The starting design is an antibody Fv that sits against an XRE family transcriptional regulator from Rhizobium, using loops from both its heavy chain (HC) and its light chain (LC). Every structure and change in binding here is predicted, not measured.

Target sequence: MIKRIPPHILAAARVAAKLSQEDLAARADVSRHTIMRAEEKGVGLESQVAIEMALKDAGVVIFEAEPDSLLFGIREIKSSD

Starting design: VH: EVQLQQSGAELVRPGALVKLSCKASGFKKSFRSMHWVKQRPEQGLELIGWILVKYGFNIYDPKFQDKASITADTSSNTAYLQLSSLTSEDTAVYYCARGNYDALPYWGQGTTLTVSS VL: DIKMTQSPSSMSASLGESVTITCKASRDVGNEFSWYQQKPWKSPKTLIYYVDKLFDGVPSRFSGSGSGQDYSLTISSLESDDTATYYCLQLYHLPPTFGSGTKLELK

The predicted pose of the binder on its target:
């Protein structure tokens, strides 16, 4: 089951990837407004998955710290860019 | 100018396998995602699942997870829905729909599948 | 799965009237909520997205509202062309789910 990621975790992951909201929007093929909503109030899970995949390509993954905890961490990985 | 063109009607026997197609045209870039929707005769709409084309990532409604396989070919801007082990309950119209604005603004014309014993 | 219950399931109305169709979700579905019109033998067409935003080319006599679990589509100044089945959709939770549908016929 895909879990909802808190807006502040999404924002932190983008900053960790050294991306502007515009950069992330382009990579995820969503509007900048969608990124703004994701980082404030949340977005639909289709948009969230697109954002997660773009972050992963840019070298940042988001993970749940413990199963079903709803506590999330951010990890840097080797960028595929 | 934006168009989703689906493959033609299919008449098949129970137990068969069918692959339906949906070609996108008139978009400036390759499509990001494609959804497949089922509608049985005189029934409502059911989302089967969708694919993020760039990543080859699929999500299915659990109801369809053992029935449907969604794929895409970026070189031809075409998405596919494969349905296996067909039964009379698979008789339906199948639509492709492209996501945008967290909605489904663009729809194909539908493909009628008839499973006849 | 999120259940989307539309009310009424069917209705008849006269030209020029206003009607309201409701959609109740079994859980909060946020702003990822849209409305579709489907005529017999045709594919669905998008009317409203993001709760209350009118899709391009849709007449302004269509409007949407709601939040949380309760959403509505209002059609003012009904025209004969509005005879159709209307569906709501949520894309907030997985799997995305359509509402049960509302058939509208003009008398």
């Amino acid at each position: 089951m895909i879990k909802r990621i808190p807006p502040h975790i999404l924002a932190a992951a983008r900053v960790a990837a050294k991306l502007s909201q515009e950069d992330l929007a382009a990579r995820a093929d969503v509007s900048r407004h969608t990124i703004m909503r994701a980082e404030e109030k949340g977005v639909g899970l289709e948009s969230q998955v697109a954002i997660e995949m773009a972050l992963k390509d840019a070298g940042v993954v988001i993970f749940e710290a413990e199963p079903d905890s709803l506590l999330f961490g951010i990890r840097e990985i080797k960028s595929s860019d | 100018e934006v168009q989703l063109q689906q493959s033609g009607a299919e008449l098949v026997r129970p137990g068969a396998l069918v692959k339906l197609s949906c070609k996108a045209s008139g978009f400036k870039k390759s499509f990001r995602s494609m959804h497949w929707v089922k509608q049985r005769p005189e029934q409502g709409l059911e989302l089967i699942g969708w694919i993020l084309v760039k990543y080859g990532f699929n999500i299915y409604d659990p109801k369809f997870q053992d029935k449907a396989s969604i794929t895409a070919d970026t070189s031809s801007n075409t998405a596919y829905l494969q349905l296996s082990s067909l039964t009379s309950e698979d008789t339906a119209v199948y639509y492709c729909a492209r996501g945008n604005y967290d909605a489904l603004p663009y729809w194909g014309q539908g493909t009628t599948l008839t499973v006849s014993s | 799965d999120i259940k989307m219950t539309q009310s009424p399931s069917s209705m008849s109305a006269s030209l020029g009237e206003s009607v309201t169709i409701t959609c109740k979700a079994s859980r909060d579905v946020g702003n990822e909520f849209s409305w579709y019109q489907q005529k017999p033998w045709k594919s669905p067409k998008t009317l409203i997205y993001y709760v209350d935003k009118l899709f391009d080319g849709v007449p302004s006599r269509f409007s949407g509202s709601g939040s949380g679990q309760d959403y509505s589509l209002t059609i003012s100044s009904l025209e004969s062309d509005d005879t159709a089945t209307y569906y709501c959709l949520q894309l907030y939770h997985l799997p995305p789910t359509f509402g049960s549908g509302t058939k509208l016929e003009l008398k």

Numbering is sequential along each chain. In CDR-H2, HC Trp50, Leu52, Tyr55 and Phe57 cover a target helix carrying Glu46, Val49, Ala50 and Met53. HC His35 hydrogen-bonds to that glutamate, while HC Asp102 and LC Glu32 form salt bridges with target Arg37. In CDR-L3, LC Tyr92 engages target Arg4, and LC Leu94 rests on target Ile2 and Leu45. This is the first baseline, the best design so far against which each trial is judged.

Trial 1 is HC Phe57→Met/LC Tyr92→Ile, and its predicted interface is likely worse than the baseline's. The phenylalanine lay against target Ile2, Val49 and Met53, and the tyrosine packed and hydrogen-bonded with target Arg4. Losing two rings may remove too much contact surface, but the variant has no reliable pose, and neither mutation can be singled out.

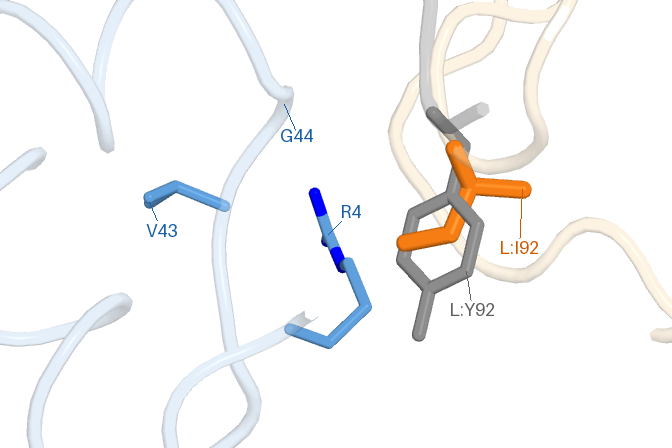
LC Tyr92→Ile near target Arg4, Val43 and Gly44, with the old side chain in gray, the new one in orange and target residues in blue. These views use one predicted model apiece and draw its polar contacts as dashes; the text counts only contacts that most of the models share.

Carrying LC His93→Pro in trial 2, the binder is predicted to attach less firmly. The histidine only grazed target Leu45, and the variant's placement is uncertain. Proline restricts the backbone and lacks an amide hydrogen, so it may distort CDR-L3 between two contacting residues.

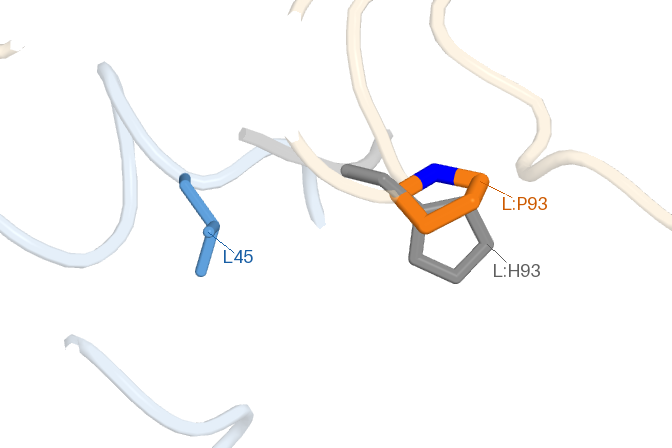
LC His93→Pro beside target Leu45.

With HC Ile59→Val in trial 3, the binder is expected to perform like the baseline. Isoleucine touched target Ile2, while valine, one carbon shorter, makes no consistent contact. That touch seems to contribute little, and the baseline stays.

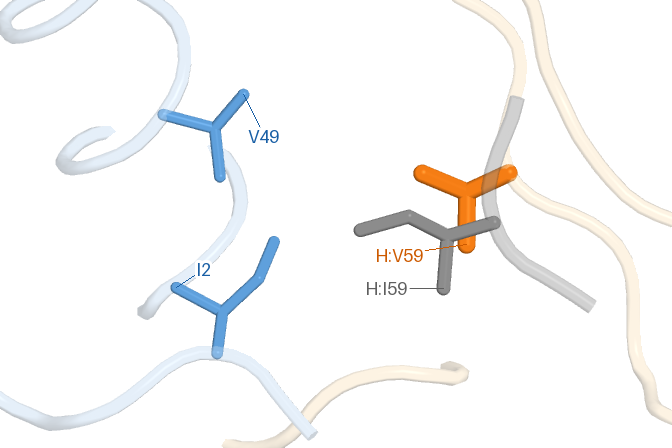
HC Ile59→Val near target Ile2 and Val49.

Trial 4, LC Leu94→His, gives a modelled interface likely better than the baseline's. Histidine lies against target Ile2 and Leu45, just as leucine did. The new contacts are elsewhere: HC Arg32 and Ser33 close onto target Glu46, and HC Trp50 reaches target Leu45. The flat ring may let the whole Fv seat more snugly. This becomes the baseline.

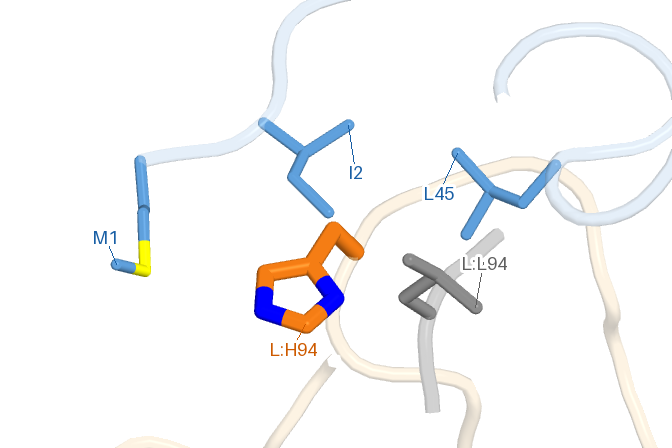
LC Leu94→His with target Met1, Ile2 and Leu45.

With LC Tyr92→Asn in trial 5, the binder is predicted to hold less firmly. Tyrosine packed against target Arg4 and hydrogen-bonded to it through its own backbone. Asparagine merely brushes target Arg4 and Leu45, and HC Arg32 loses its packing on target Glu46. A small amide is probably a poor substitute for a broad ring alongside an arginine.

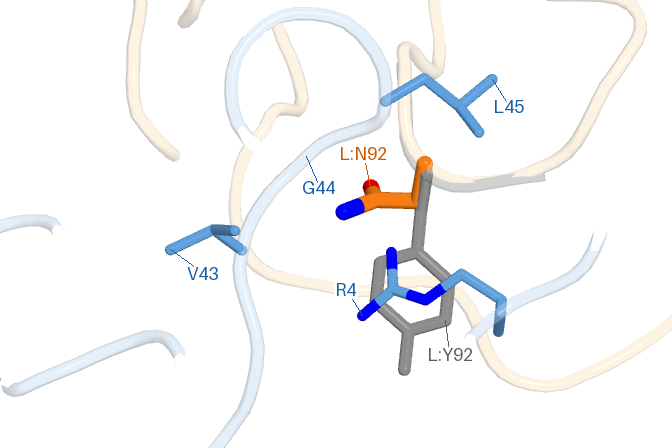
LC Tyr92→Asn among target Arg4, Val43, Gly44 and Leu45.

Trial 6 combines HC Phe57→Pro/LC His93→Tyr, and the binder is predicted to fall far short of the baseline. The phenylalanine covered target Val49 and Met53, whereas the histidine hardly reached target Arg4 and Leu45. No dependable pose emerges. Proline could both remove packing and bend CDR-H2, though this pair cannot establish that.

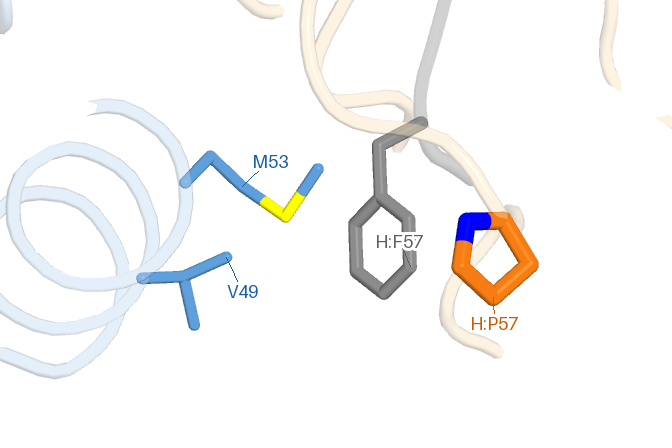
HC Phe57→Pro near target Val49 and Met53, with the variant laid onto the earlier design's pose.

For HC Tyr101→Asn in trial 7, the predicted interface is likely on a par with the baseline's. Neither side chain keeps a steady hold on the target, so this CDR-H3 position appears to have little at stake. The tyrosine stays.

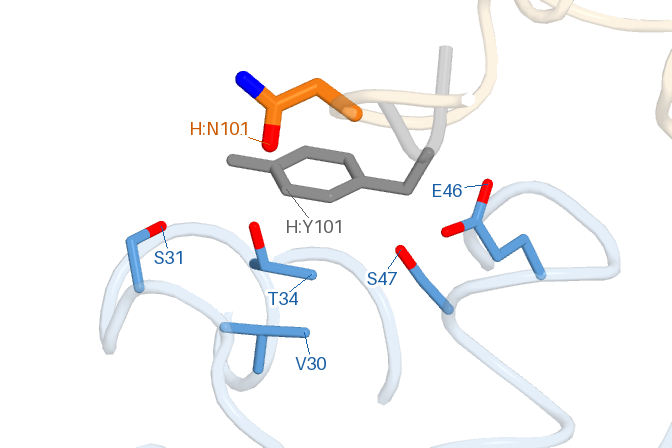
HC Tyr101→Asn near target Val30, Glu46 and Ser47.

Carrying HC Leu52→Val in trial 8, the binder is expected to attach more weakly. Leucine sat on target Val49 and Ala50, but valine scarcely reaches Val49. HC Tyr101 picks up contacts with target Val30 and Glu46, while packing is lost between HC Arg32 and target Glu46 and between LC His94 and target Leu45. The small side chains on this helix face apparently call for leucine's extra reach.

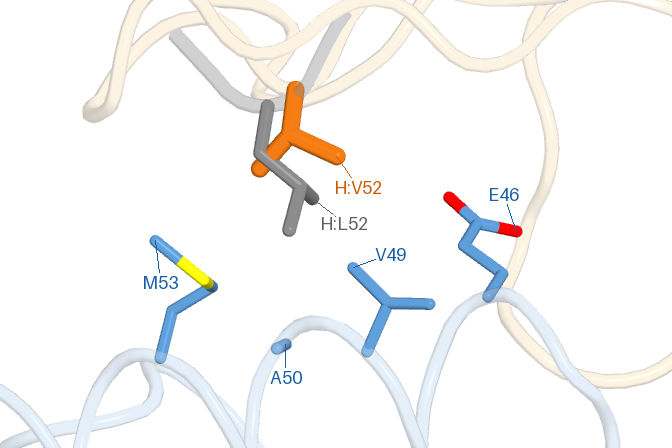
HC Leu52→Val facing target Glu46, Val49, Ala50 and Met53.

Trial 9 tests LC Tyr50→Ala, and the binder is predicted to match the baseline. This CDR-L2 tyrosine packed and hydrogen-bonded with target Arg37, and alanine does neither. HC Lys29 and Arg32 also give up contacts with target Asp29, and HC Tyr55 with target Asp57, while HC Tyr101 gains one with target Val30. The contacts don't explain why so much loss costs so little. The baseline is unchanged.

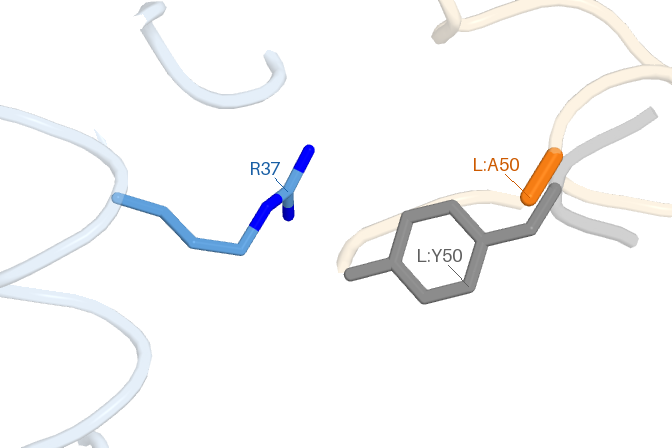
LC Tyr50→Ala opposite target Arg37.

In trial 10, HC Tyr55→Trp yields a computed interface likely better than the baseline's. Tyrosine packed against target Met53, Ala54 and Asp57 and hydrogen-bonded to the backbone of target Arg27. Tryptophan gives up that bond but keeps the packing, extends it to target Ala50 and hydrogen-bonds to target Asp57. The two alanines plausibly leave room for a wide indole, whose NH suits the acid at the patch's edge. The mutation is carried forward.

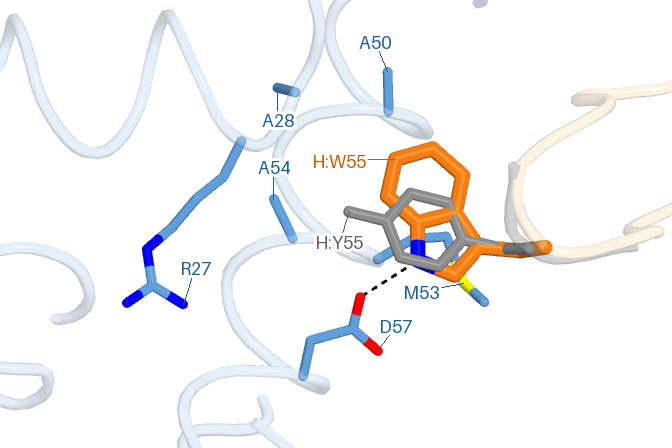
HC Tyr55→Trp with target Arg27, Ala50, Met53, Ala54 and Asp57.

With HC Phe57→Ile/LC Glu32→Lys in trial 11, the binder is predicted to attach about as firmly as the baseline. Isoleucine keeps target Met53 but loses Val49. In CDR-L1, lysine trades the salt bridge with target Arg37 for a hydrogen bond to the backbone of target Gly42, still packing on Val43 and Gly44. HC Arg32 gains a bond to target Ser47, while HC Ile59 slips off target Val49 and LC Tyr50 stops packing on target Arg37. The salt bridge looks replaceable, although the mutations could be offsetting each other. Neither is kept.

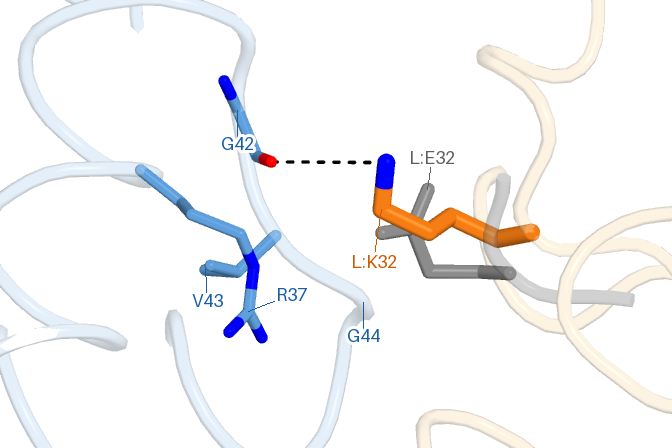
LC Glu32→Lys near target Arg37, Gly42, Val43 and Gly44.

Trial 12 is HC Phe57→Leu/LC Glu32→Tyr, and the binder is predicted to outperform the baseline. Leucine also holds target Met53 without Val49. Tyrosine replaces the salt bridge to target Arg37 with a hydrogen bond and lies against target Val43 and Gly44, while LC Tyr50 again loses its packing on that arginine. A ring may cover this loop better than a charged side chain while still offering Arg37 a partner. The credit belongs to the pair, and both enter the baseline.

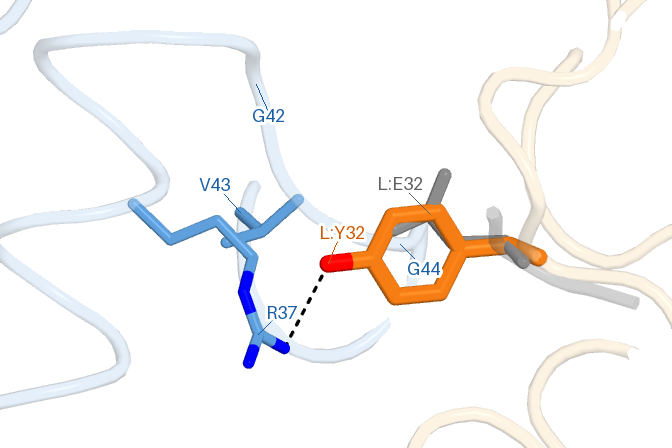
LC Glu32→Tyr alongside target Arg37, Gly42, Val43 and Gly44.

For HC Phe31→Lys/LC Tyr92→Phe in trial 13, the modelled interface is likely equal to the baseline's. HC position 31 makes no lasting contact either way. LC Phe92 preserves the backbone bond to target Arg4 and the packing on Arg4 and Val43, which suggests the hydroxyl is dispensable. HC Tyr101 gains target Val30, while HC Arg32 loses packing on target Asp29 and HC Asp102 leaves target Gly44. The pair is not adopted.

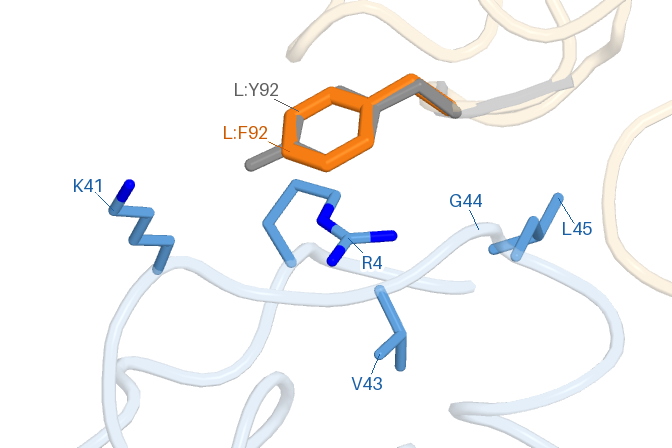
LC Tyr92→Phe near target Arg4, Lys41, Val43 and Leu45.

Carrying LC His93→Tyr alone in trial 14, the binder is expected to hold with similar firmness. Tyrosine packs against target Arg4, which histidine only skimmed, but without evident benefit, so histidine stays. This tolerance points to HC Pro57 as the likelier problem in trial 6, although the baseline has since changed.

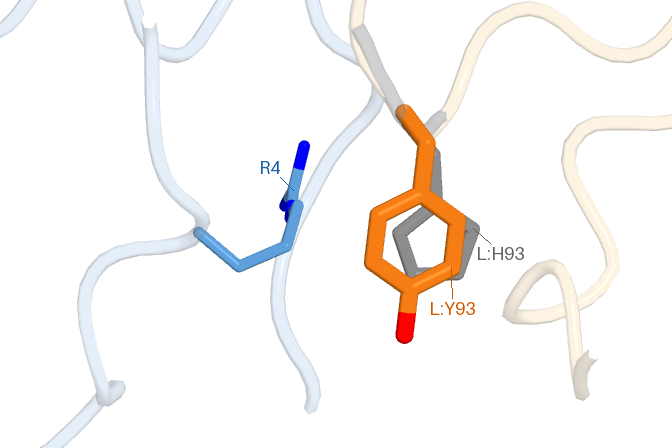
LC His93→Tyr next to target Arg4.

With HC Ser33→Ala in trial 15, predicted performance is level with the baseline. Alanine keeps the packing against target Glu46 but cannot make serine's hydrogen bond. That glutamate also has HC Arg32 and His35 as partners, which may be why one bond can be spared. Serine is retained.

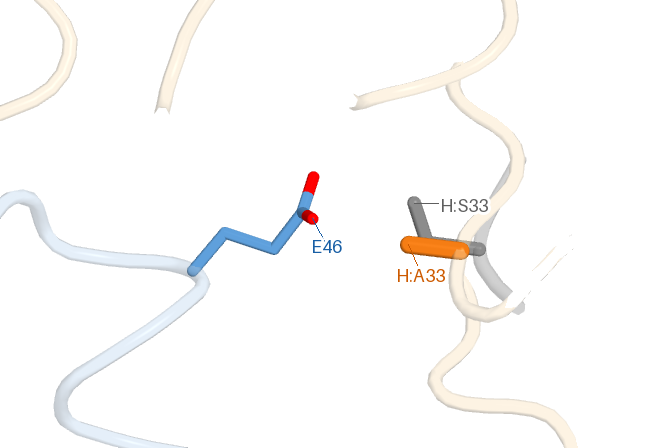
HC Ser33→Ala against target Glu46.

Trial 16, LC Tyr92→Trp, gives a predicted interface likely comparable to the baseline's. Tryptophan keeps the backbone bond to target Arg4 and the packing on Arg4 and Val43, and adds target Gly42. A single ring seems to cover what matters already, and the baseline stands.

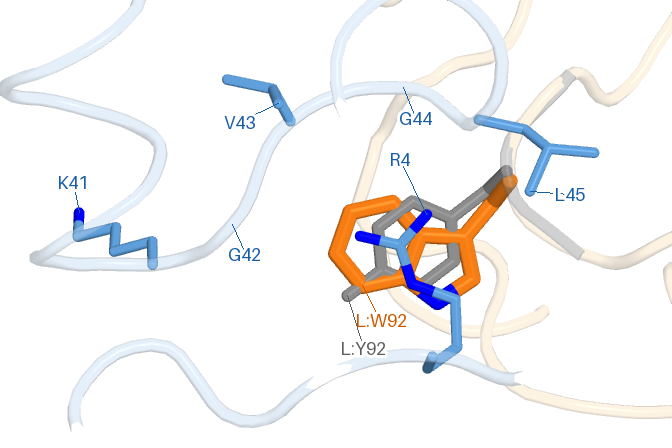
LC Tyr92→Trp near target Arg4, Gly42, Val43 and Leu45.

Carrying HC Leu57→Phe/LC Tyr92→Asn in trial 17, the binder is predicted to attach less firmly. Phenylalanine regains target Val49 alongside Met53. Asparagine keeps the backbone bond to target Arg4 but loses the packing on Arg4 and Val43. Together with trial 5, this suggests the bond cannot stand in for the ring, though the reversion at HC position 57 may share the cost.

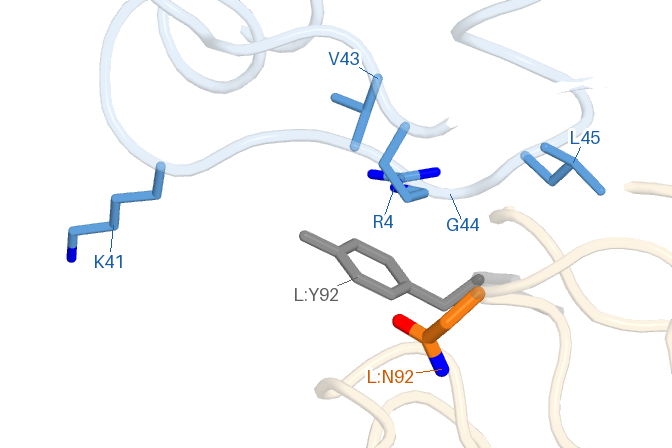
LC Tyr92→Asn with target Arg4, Lys41, Val43 and Leu45.

The best design overall is the one from trial 12, carrying HC Tyr55→Trp/HC Phe57→Leu/LC Glu32→Tyr/LC Leu94→His. It is predicted to bind far better than the start, and its interface is modelled with confidence.

Final design: VH: EVQLQQSGAELVRPGALVKLSCKASGFKKSFRSMHWVKQRPEQGLELIGWILVKWGLNIYDPKFQDKASITADTSSNTAYLQLSSLTSEDTAVYYCARGNYDALPYWGQGTTLTVSS VL: DIKMTQSPSSMSASLGESVTITCKASRDVGNYFSWYQQKPWKSPKTLIYYVDKLFDGVPSRFSGSGSGQDYSLTISSLESDDTATYYCLQLYHHPPTFGSGTKLELK

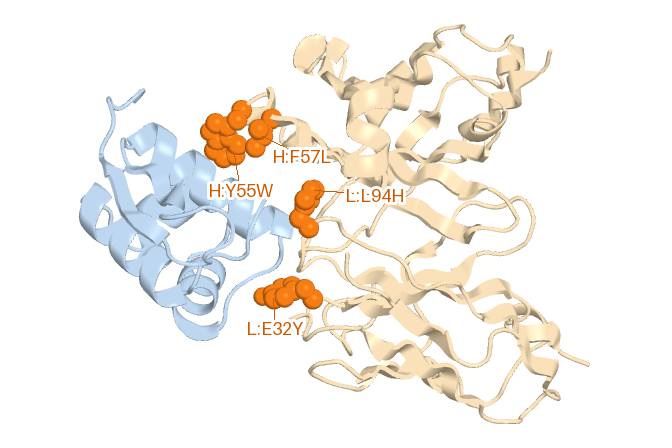
The whole final complex, with the target in pale blue, the binder in pale orange and side chains that differ from the start as orange spheres.

Against this target, the predictions favor broad coverage of the helix face from Val49 to Asp57. That means leucine's reach at HC 52 and tryptophan at HC 55, where it can also hydrogen-bond. Beside target Met53, they favor leucine at HC 57 in combination with tyrosine at LC 32, which spans target Arg37, Val43 and Gly44. In CDR-L3, they favor an aromatic ring at LC 92 against target Arg4, and histidine over leucine at LC 94 against target Ile2 and Leu45.

Target Glu46 sits among polar partners from HC Arg32, Ser33 and His35, of which the serine's hydroxyl appears optional. HC 59, HC 101 and LC 50 each tolerate the smaller side chain tried. The predictions argue against shortening HC Leu52, removing the ring at LC 92, and placing proline at LC 93 or, probably, at HC 57.